Mutating a minibinder against a helix-turn-helix protein

An arginine projected from a helix of the target, a helix-turn-helix domain-containing protein from the Terrabacteria group, and lay across the sheet of an 87-residue minibinder. All structures and effects described here came from computational prediction, and none was confirmed by experiment.

Target sequence: MTVKEAGEKWGLGIRIVTLYCTEGRIDGTVKKGNLWLIPKDAVKPEDRRRKKSPIQEEKEPAVSKDI

Starting binder sequence: SMSLYEIARALIEQAAQELGENYFIVSLENYDLEVNIKEKGDKLSVDADLFRIKPDGKLEHIWYDDFTVDKNDRKAIIRKIRKSMLN

The predicted pose of the binder on its target:
Amino acid sequence: MTVKEAGEKWGLGIRIVTLYCTEGRIDGTVKKGNLWLIPKDAVKPEDRRRKKSPIQEEKEPAVSKDI
Amino acid sequence: SMSLYEIARALIEQAAQELGENYFIVSLENYDLEVNIKEKGDKLSVDADLFRIKPDGKLEHIWYDDFTVDKNDRKAIIRKIRKSMLN
Repeated sequence: MTVKEAGEKWGLGIRIVTLYCTEGRIDGTVKKGNLWLIPKDAVKPEDRRRKKSPIQEEKEPAVSKDI
Repeated sequence: SMSLYEIARALIEQAAQELGENYFIVSLENYDLEVNIKEKGDKLSVDADLFRIKPDGKLEHIWYDDFTVDKNDRKAIIRKIRKSMLN
């Protein structure tokens, strides 16, 4: 099955399934050209996603910078 | 060059243009924001993920959230993503 088909089967986005493929978390998956091919009987990997702190706006360093 | 904060803000603005779709990916500066929206009765269930595409082509997972909104307030998706990602 394709990455799209696996995402539909598992209720996951295409990028999440692609991440699993690139991390080697789906047994029997092969890459043919730019296409990932996933076994139809593959086991859905454990969801390891964690909510993270908000992305902070950068600000100038407090340390003095002499010219 | 754009900071991660500036990239994320721009991606959220792009996502606002795609709310007619239940699944979409918006991209900027080697970052992808993936949004997956599912109807659950009178609610929408939303998964959102931010990825960096590394120079070797592999994905780095940067940020994730999931939440529900009223299906009659679809624009709340953008407000919740902005609050969660940028505070």

That arginine, target R15, formed a salt bridge with binder D32 and rested against binder I25, E34, F51 and L59. Further along the target, a basic loop offered R49 and K51 to aspartates on the binder's sheet, while target I55 met both binder helices. Each mutant was made from the current lead, initially the starting binder, and compared with it.

1. N36H and K38V, both in the binder's second strand, decreased predicted affinity. K38 had hydrogen-bonded to the backbone of target G11, and N36 had grazed target G11, L12 and G13. The mutant could not be placed with confidence. Valine has neither lysine's reach nor its donor group, a plausible cost, although the two mutations were not separated.

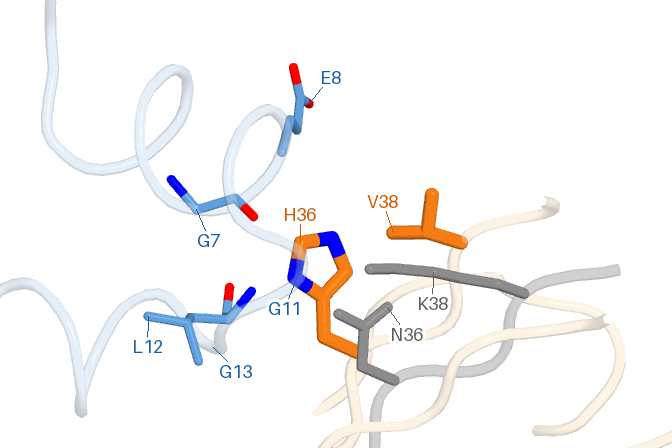
N36H and K38V near target G11, L12 and G13, with old side chains in gray, new ones in orange and target residues in blue. These views use one predicted model apiece and draw its polar contacts as dashes; the discussion ignores those that don't recur across predictions.

2. Y5K in the first helix and S84G in the second increased predicted affinity, and this mutant became the current lead. K5 kept the tyrosine's contacts with target I55 and E57 but not Q56, while G84 only skimmed target K52 to P54. Binder W63 and L86 gained packing against target I55, which may have helped, but neither mutation could be credited alone.

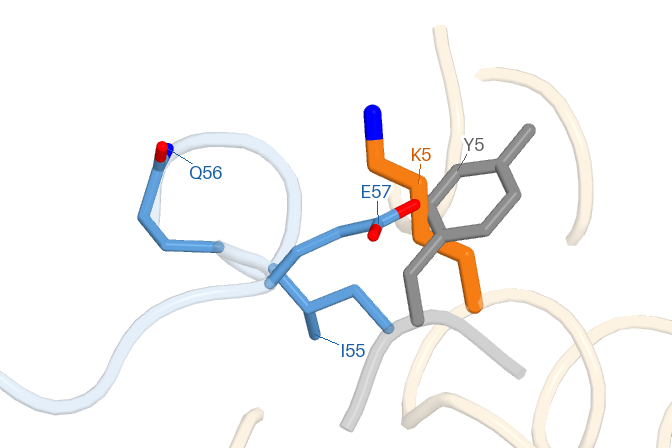
Y5K beside target I55, Q56 and E57.

3. H61Q, in the fourth strand, was disfavored by the calculation. The histidine had lain against target L19 and R49, and no reliable arrangement emerged for the mutant. A flexible, neutral amide perhaps gave up the ring's packing without offering anything in exchange.

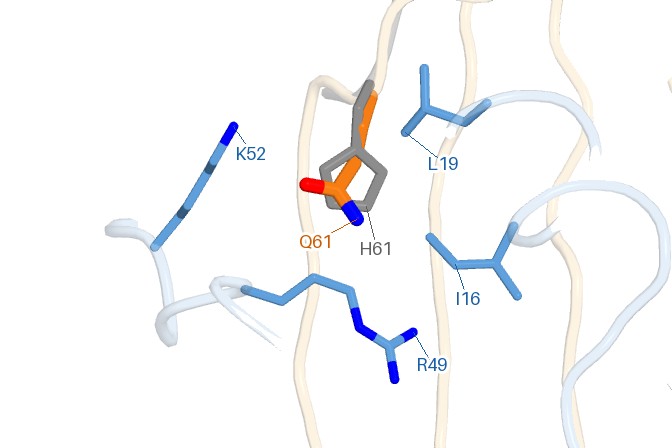
H61Q among target I16, L19, R49 and K52.

4. With E34D in the second strand and R52Y in the third, predicted affinity decreased sharply. Binder E34 had hydrogen-bonded to the backbone of target I14, R15 and I16, whereas binder R52 had no persistent contact. Backbone NH groups at the start of a helix suit a carboxylate, and the shorter aspartate may have failed to reach them, though the mutant's placement was uncertain.

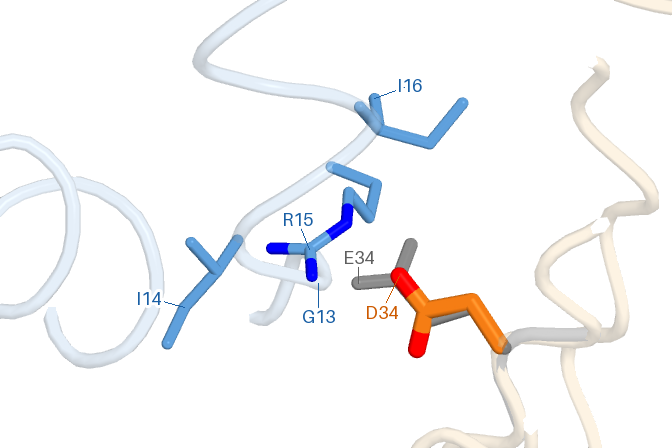
E34D laid onto the earlier design's pose, beside target G13, I14, R15 and I16.

5. D65L and D66S, in the fourth strand, left predicted affinity essentially unchanged and were not kept. Leucine replaced a salt bridge to target K51 with packing against the same residue, and S66 lacked the backbone hydrogen bond that D66 had made to it. Either the new packing compensated or these polar contacts contributed little.

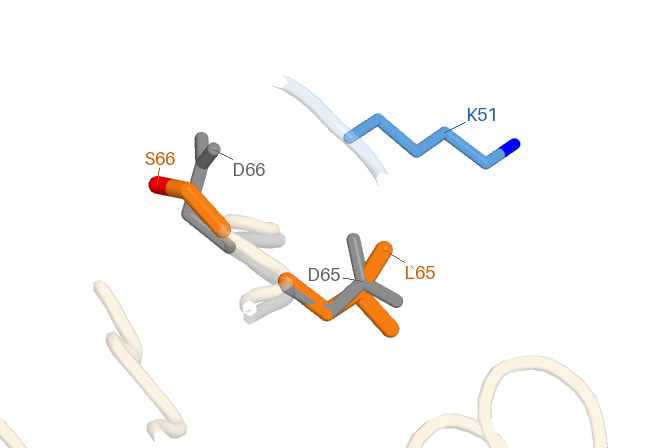
D65L and D66S next to target K51.

6. The calculation strongly disfavored D32E with E34Q, both in the second strand. D32 had paired with target R15, and E34 had bonded to the backbone at the start of that helix. The mutant gave no dependable complex. Lengthening one acid and neutralizing the other probably disturbed a closely fitted polar site, with the share of each unknown.

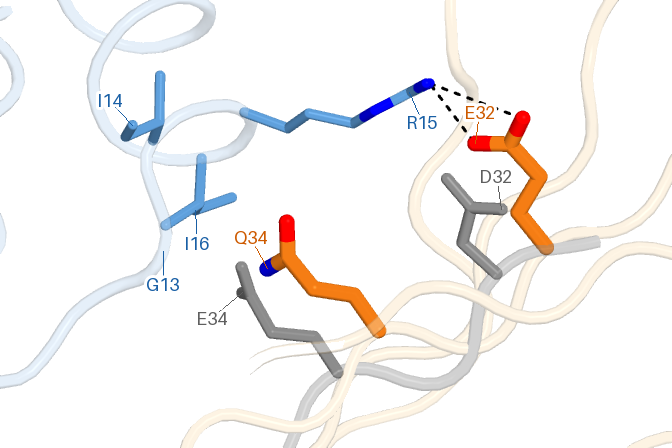
D32E and E34Q facing target G13, I14, R15 and I16.

7. N87L, at the binder's C-terminus, decreased predicted affinity. The asparagine had brushed target P54, and the leucine found no lasting partner. Elsewhere, binder K5 lost target I55 and E57 and binder N36 lost its bond to target G11, while binder F51 and D65 gained contacts. The local change did not readily explain the result.

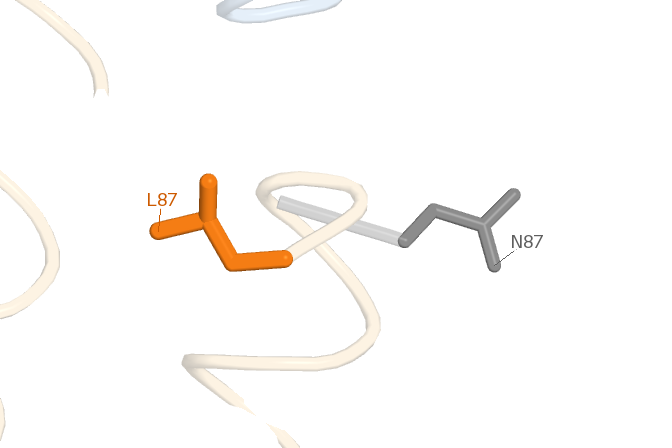
N87L, with the old binder laid onto the new pose.

8. K5F, in the first helix, was favored by the calculation and carried forward. Phenylalanine touched target Q56 as well as I55 and E57, the target residues that lysine had reached. A broad nonpolar ring probably suited the isoleucine and the adjoining chain better, even though binder W63 and L86 lost their contacts with target I55.

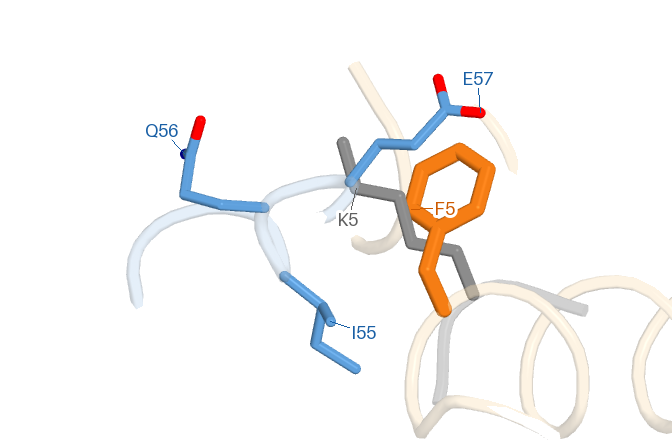
K5F alongside target I55, Q56 and E57.

9. S3D, near the N-terminus, and M85F, in the second helix, caused a large decrease in predicted affinity. M85 had packed against target I55 and shared a backbone hydrogen bond with it, while S3 had scarcely reached target E58. The new contacts could not be established. A rigid ring may have crowded the backbone pairing, or the added acid may have repelled nearby target glutamates.

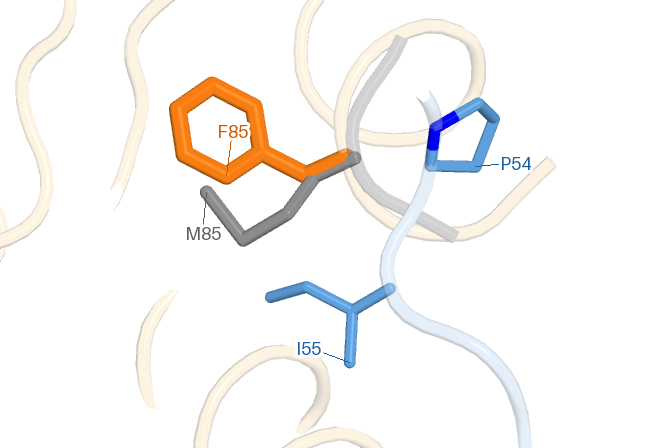
M85F laid onto the earlier design's pose, near target P54 and I55.

10. I25L, in the first strand, was strongly disfavored by the calculation. Isoleucine had supported target R15, and with leucine the binder had no well-defined position. Because these side chains match in size and differ in branching, the result suggested that exact shape mattered here, either for seating the arginine or for supporting the strand.

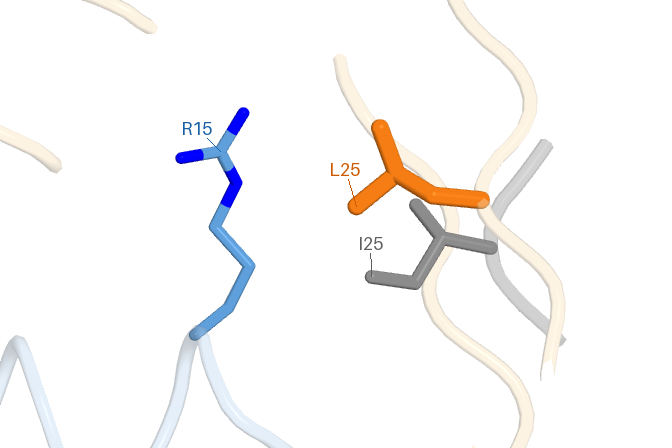
I25L beside target R15.

11. Y23S and I25D, also in the first strand, decreased predicted affinity. Y23 had covered target G13 and I14 and hydrogen-bonded to the latter's backbone, and serine kept none of this. D25 made only glancing contact with target R15 despite its opposite charge. Lost packing was a likely cause, although binder D32 and N36 picked up some of their own.

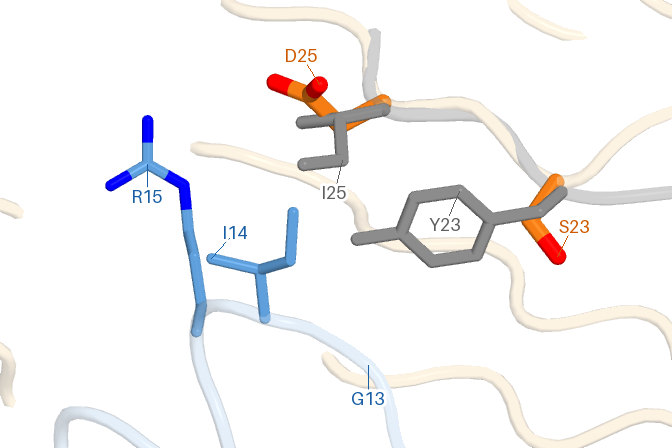
Y23S and I25D near target G13, I14 and R15.

12. With H61E, in the fourth strand, predicted affinity increased, giving a new current lead. Glutamate gave up the histidine's contact with target L19, stayed against target R49 and formed a salt bridge with target K52. Since the similarly sized glutamine had been disfavored here, the negative charge beside this basic loop was the likely source of the gain.

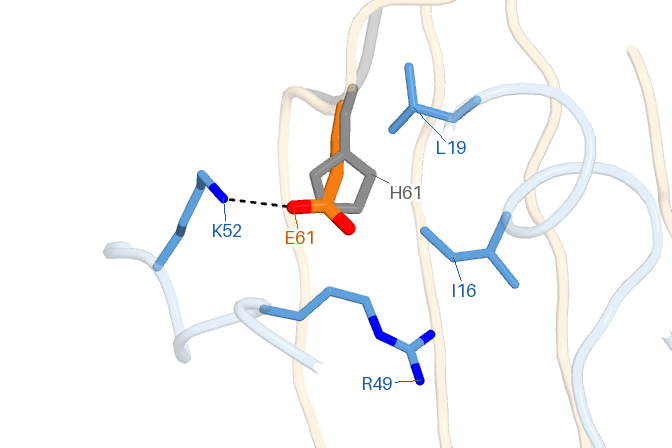
H61E among target I16, L19, R49 and K52.

13. D49Y in the third strand and E61Q in the fourth greatly decreased predicted affinity. Y49 lay against target I16 in place of a salt bridge to target R49, and Q61 lost the bridge to target K52. Binder D47 also parted from target R49. Removing acids opposite the basic loop apparently cost more than a new bridge from binder D65 to target K52 recovered.

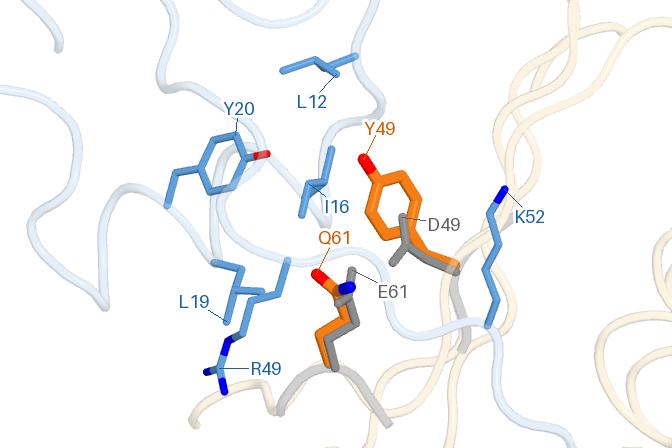
D49Y and E61Q with target I16, L19, R49 and K52.

14. F5K and M85I, one in each helix, were heavily disfavored by the calculation. K5 still reached target E57 but lacked the ring's contact with target I55, whereas I85 preserved both the packing and the backbone bond of methionine. Reduced cover of target I55 fitted the earlier preference for F5, though a β-branched residue in the second helix may have added to the cost.

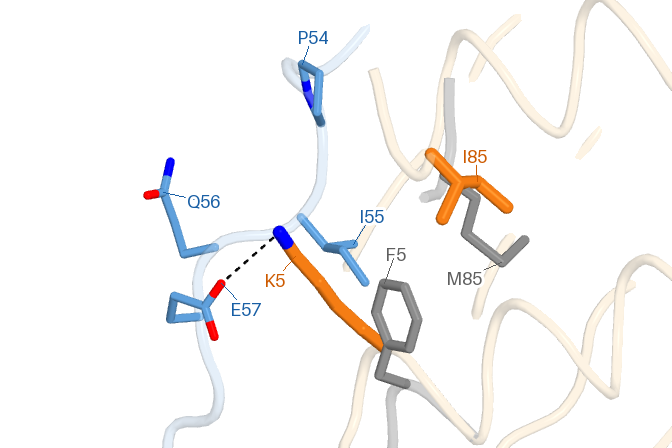
F5K and M85I around target P54, I55, Q56 and E57.

15. Combining K38V in the second strand with W63E in the fourth decreased predicted affinity steeply. Valine lost the hydrogen bond to target G11. E63 touched target K52, as tryptophan had, and also target S53, but formed no salt bridge, and binder E61 lost its own bridge to that lysine. Either mutation could have been responsible.

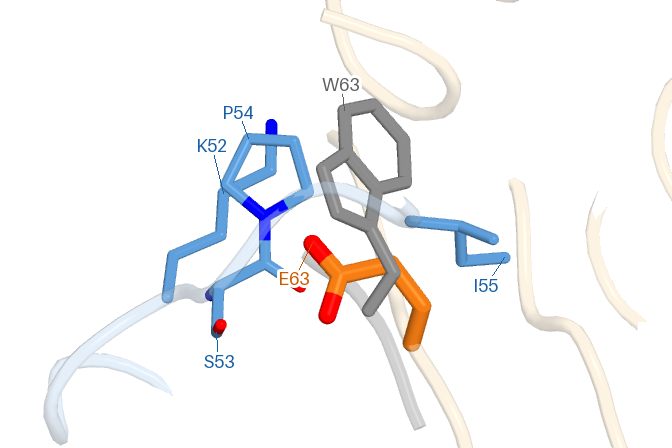
W63E beside target K52, S53, P54 and I55.

16. The calculation strongly disfavored L4M in the first helix together with K38E in the second strand. Methionine kept leucine's packing against target I55, but E38 only grazed target E8 and G11. The charge reversal was the likelier cause, because a carboxylate cannot donate a hydrogen bond to a backbone carbonyl and would tend to repel target E8.

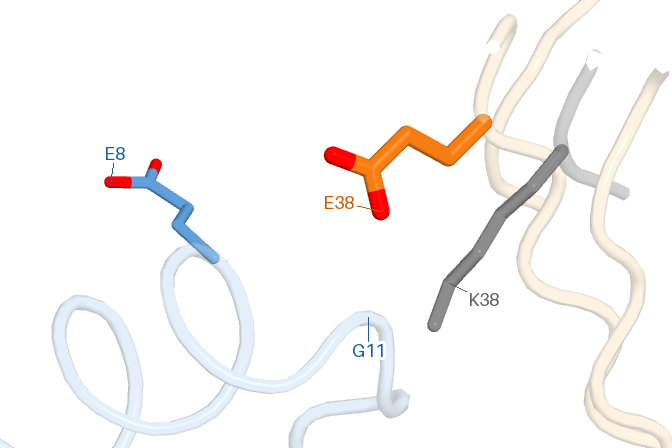
K38E near target E8 and G11.

17. K38A alone produced a large decrease in predicted affinity. Alanine lost both the packing and the hydrogen bond at target G11, and the salt bridges from binder D47 and D49 to target R49 disappeared too. This mutant isolated position 38, suggesting that the lysine helped hold the sheet in position and that its loss had contributed to the earlier paired results.

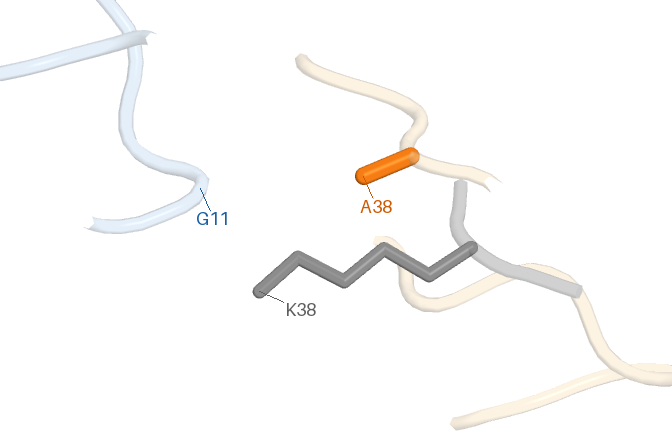
K38A opposite target G11.

18. E6Q in the first helix and D66A in the fourth strand increased predicted affinity, and both were kept. Position 6 had no consistent target contact before or after, and A66 lacked the backbone hydrogen bond from D66 to target K51. The contacts did not explain the gain or show which mutation supplied it.

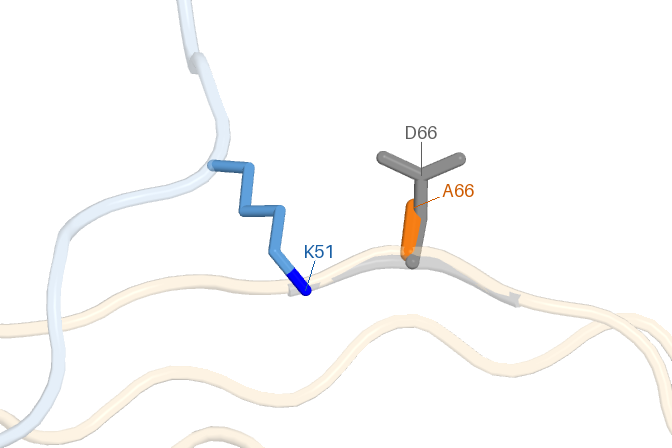
D66A next to target K51.

19. For N36E in the second strand with L59F in the fourth, predicted affinity decreased sharply. N36 had hydrogen-bonded to the backbone of target G11, and L59 had rested on target R15 and T18. The modelled complex was too uncertain to interpret. Loss of the amide donor and crowding beside the arginine were both plausible causes.

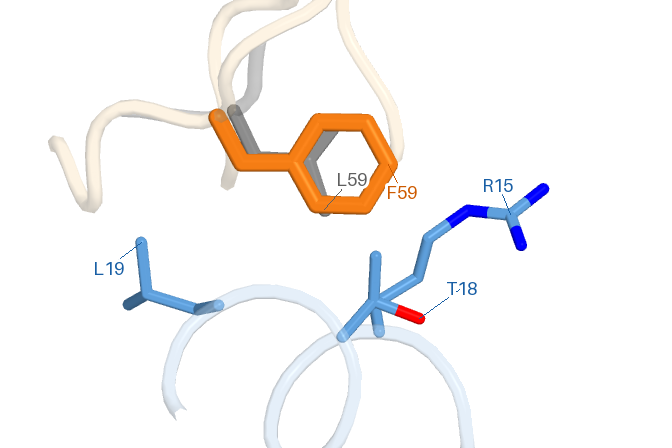
L59F near target R15, T18 and L19.

The best design overall was mutant 18, whose predicted affinity was far higher than that of the starting binder and whose interface was modelled with confidence. Relative to the start, it carried Y5F, E6Q, H61E, D66A and S84G.

Final binder sequence: SMSLFQIARALIEQAAQELGENYFIVSLENYDLEVNIKEKGDKLSVDADLFRIKPDGKLEEIWYDAFTVDKNDRKAIIRKIRKGMLN

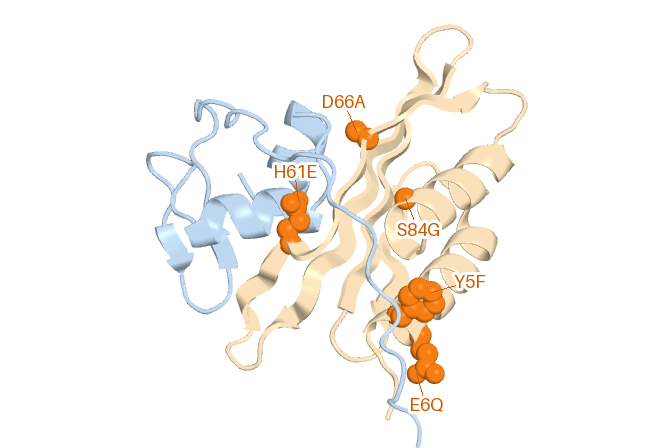
The whole final complex, with the target in pale blue, the binder in pale orange and side chains that differ from the start as orange spheres.

Around target R15, the predictions favored keeping a closely fitted set of binder residues: D32 for the salt bridge, I25, F51 and L59 for packing, and Y23 and E34 for hydrogen bonds to the backbone at the start of the helix. Even leucine in place of I25 was strongly disfavored. The evidence for Y23, D32, E34 and L59 came from paired mutations, and F51 was never varied. At target G11, the preference was for a long, positively charged donor, binder K38, with the amide of N36 alongside.

Opposite target R49 and K52, the predictions favored acids, with binder E61 joining D47 and D49, while the acids at binder positions 65 and 66 appeared dispensable. Target I55 was best served by nonpolar cover from binder L4, F5 and M85, together with the backbone bond from M85. The changes to avoid, by these calculations, were shortening binder K38 or reversing its charge, reshaping the side chains around target R15, stripping the acids from binder positions 49 and 61, and exchanging the phenylalanine at binder position 5 for lysine.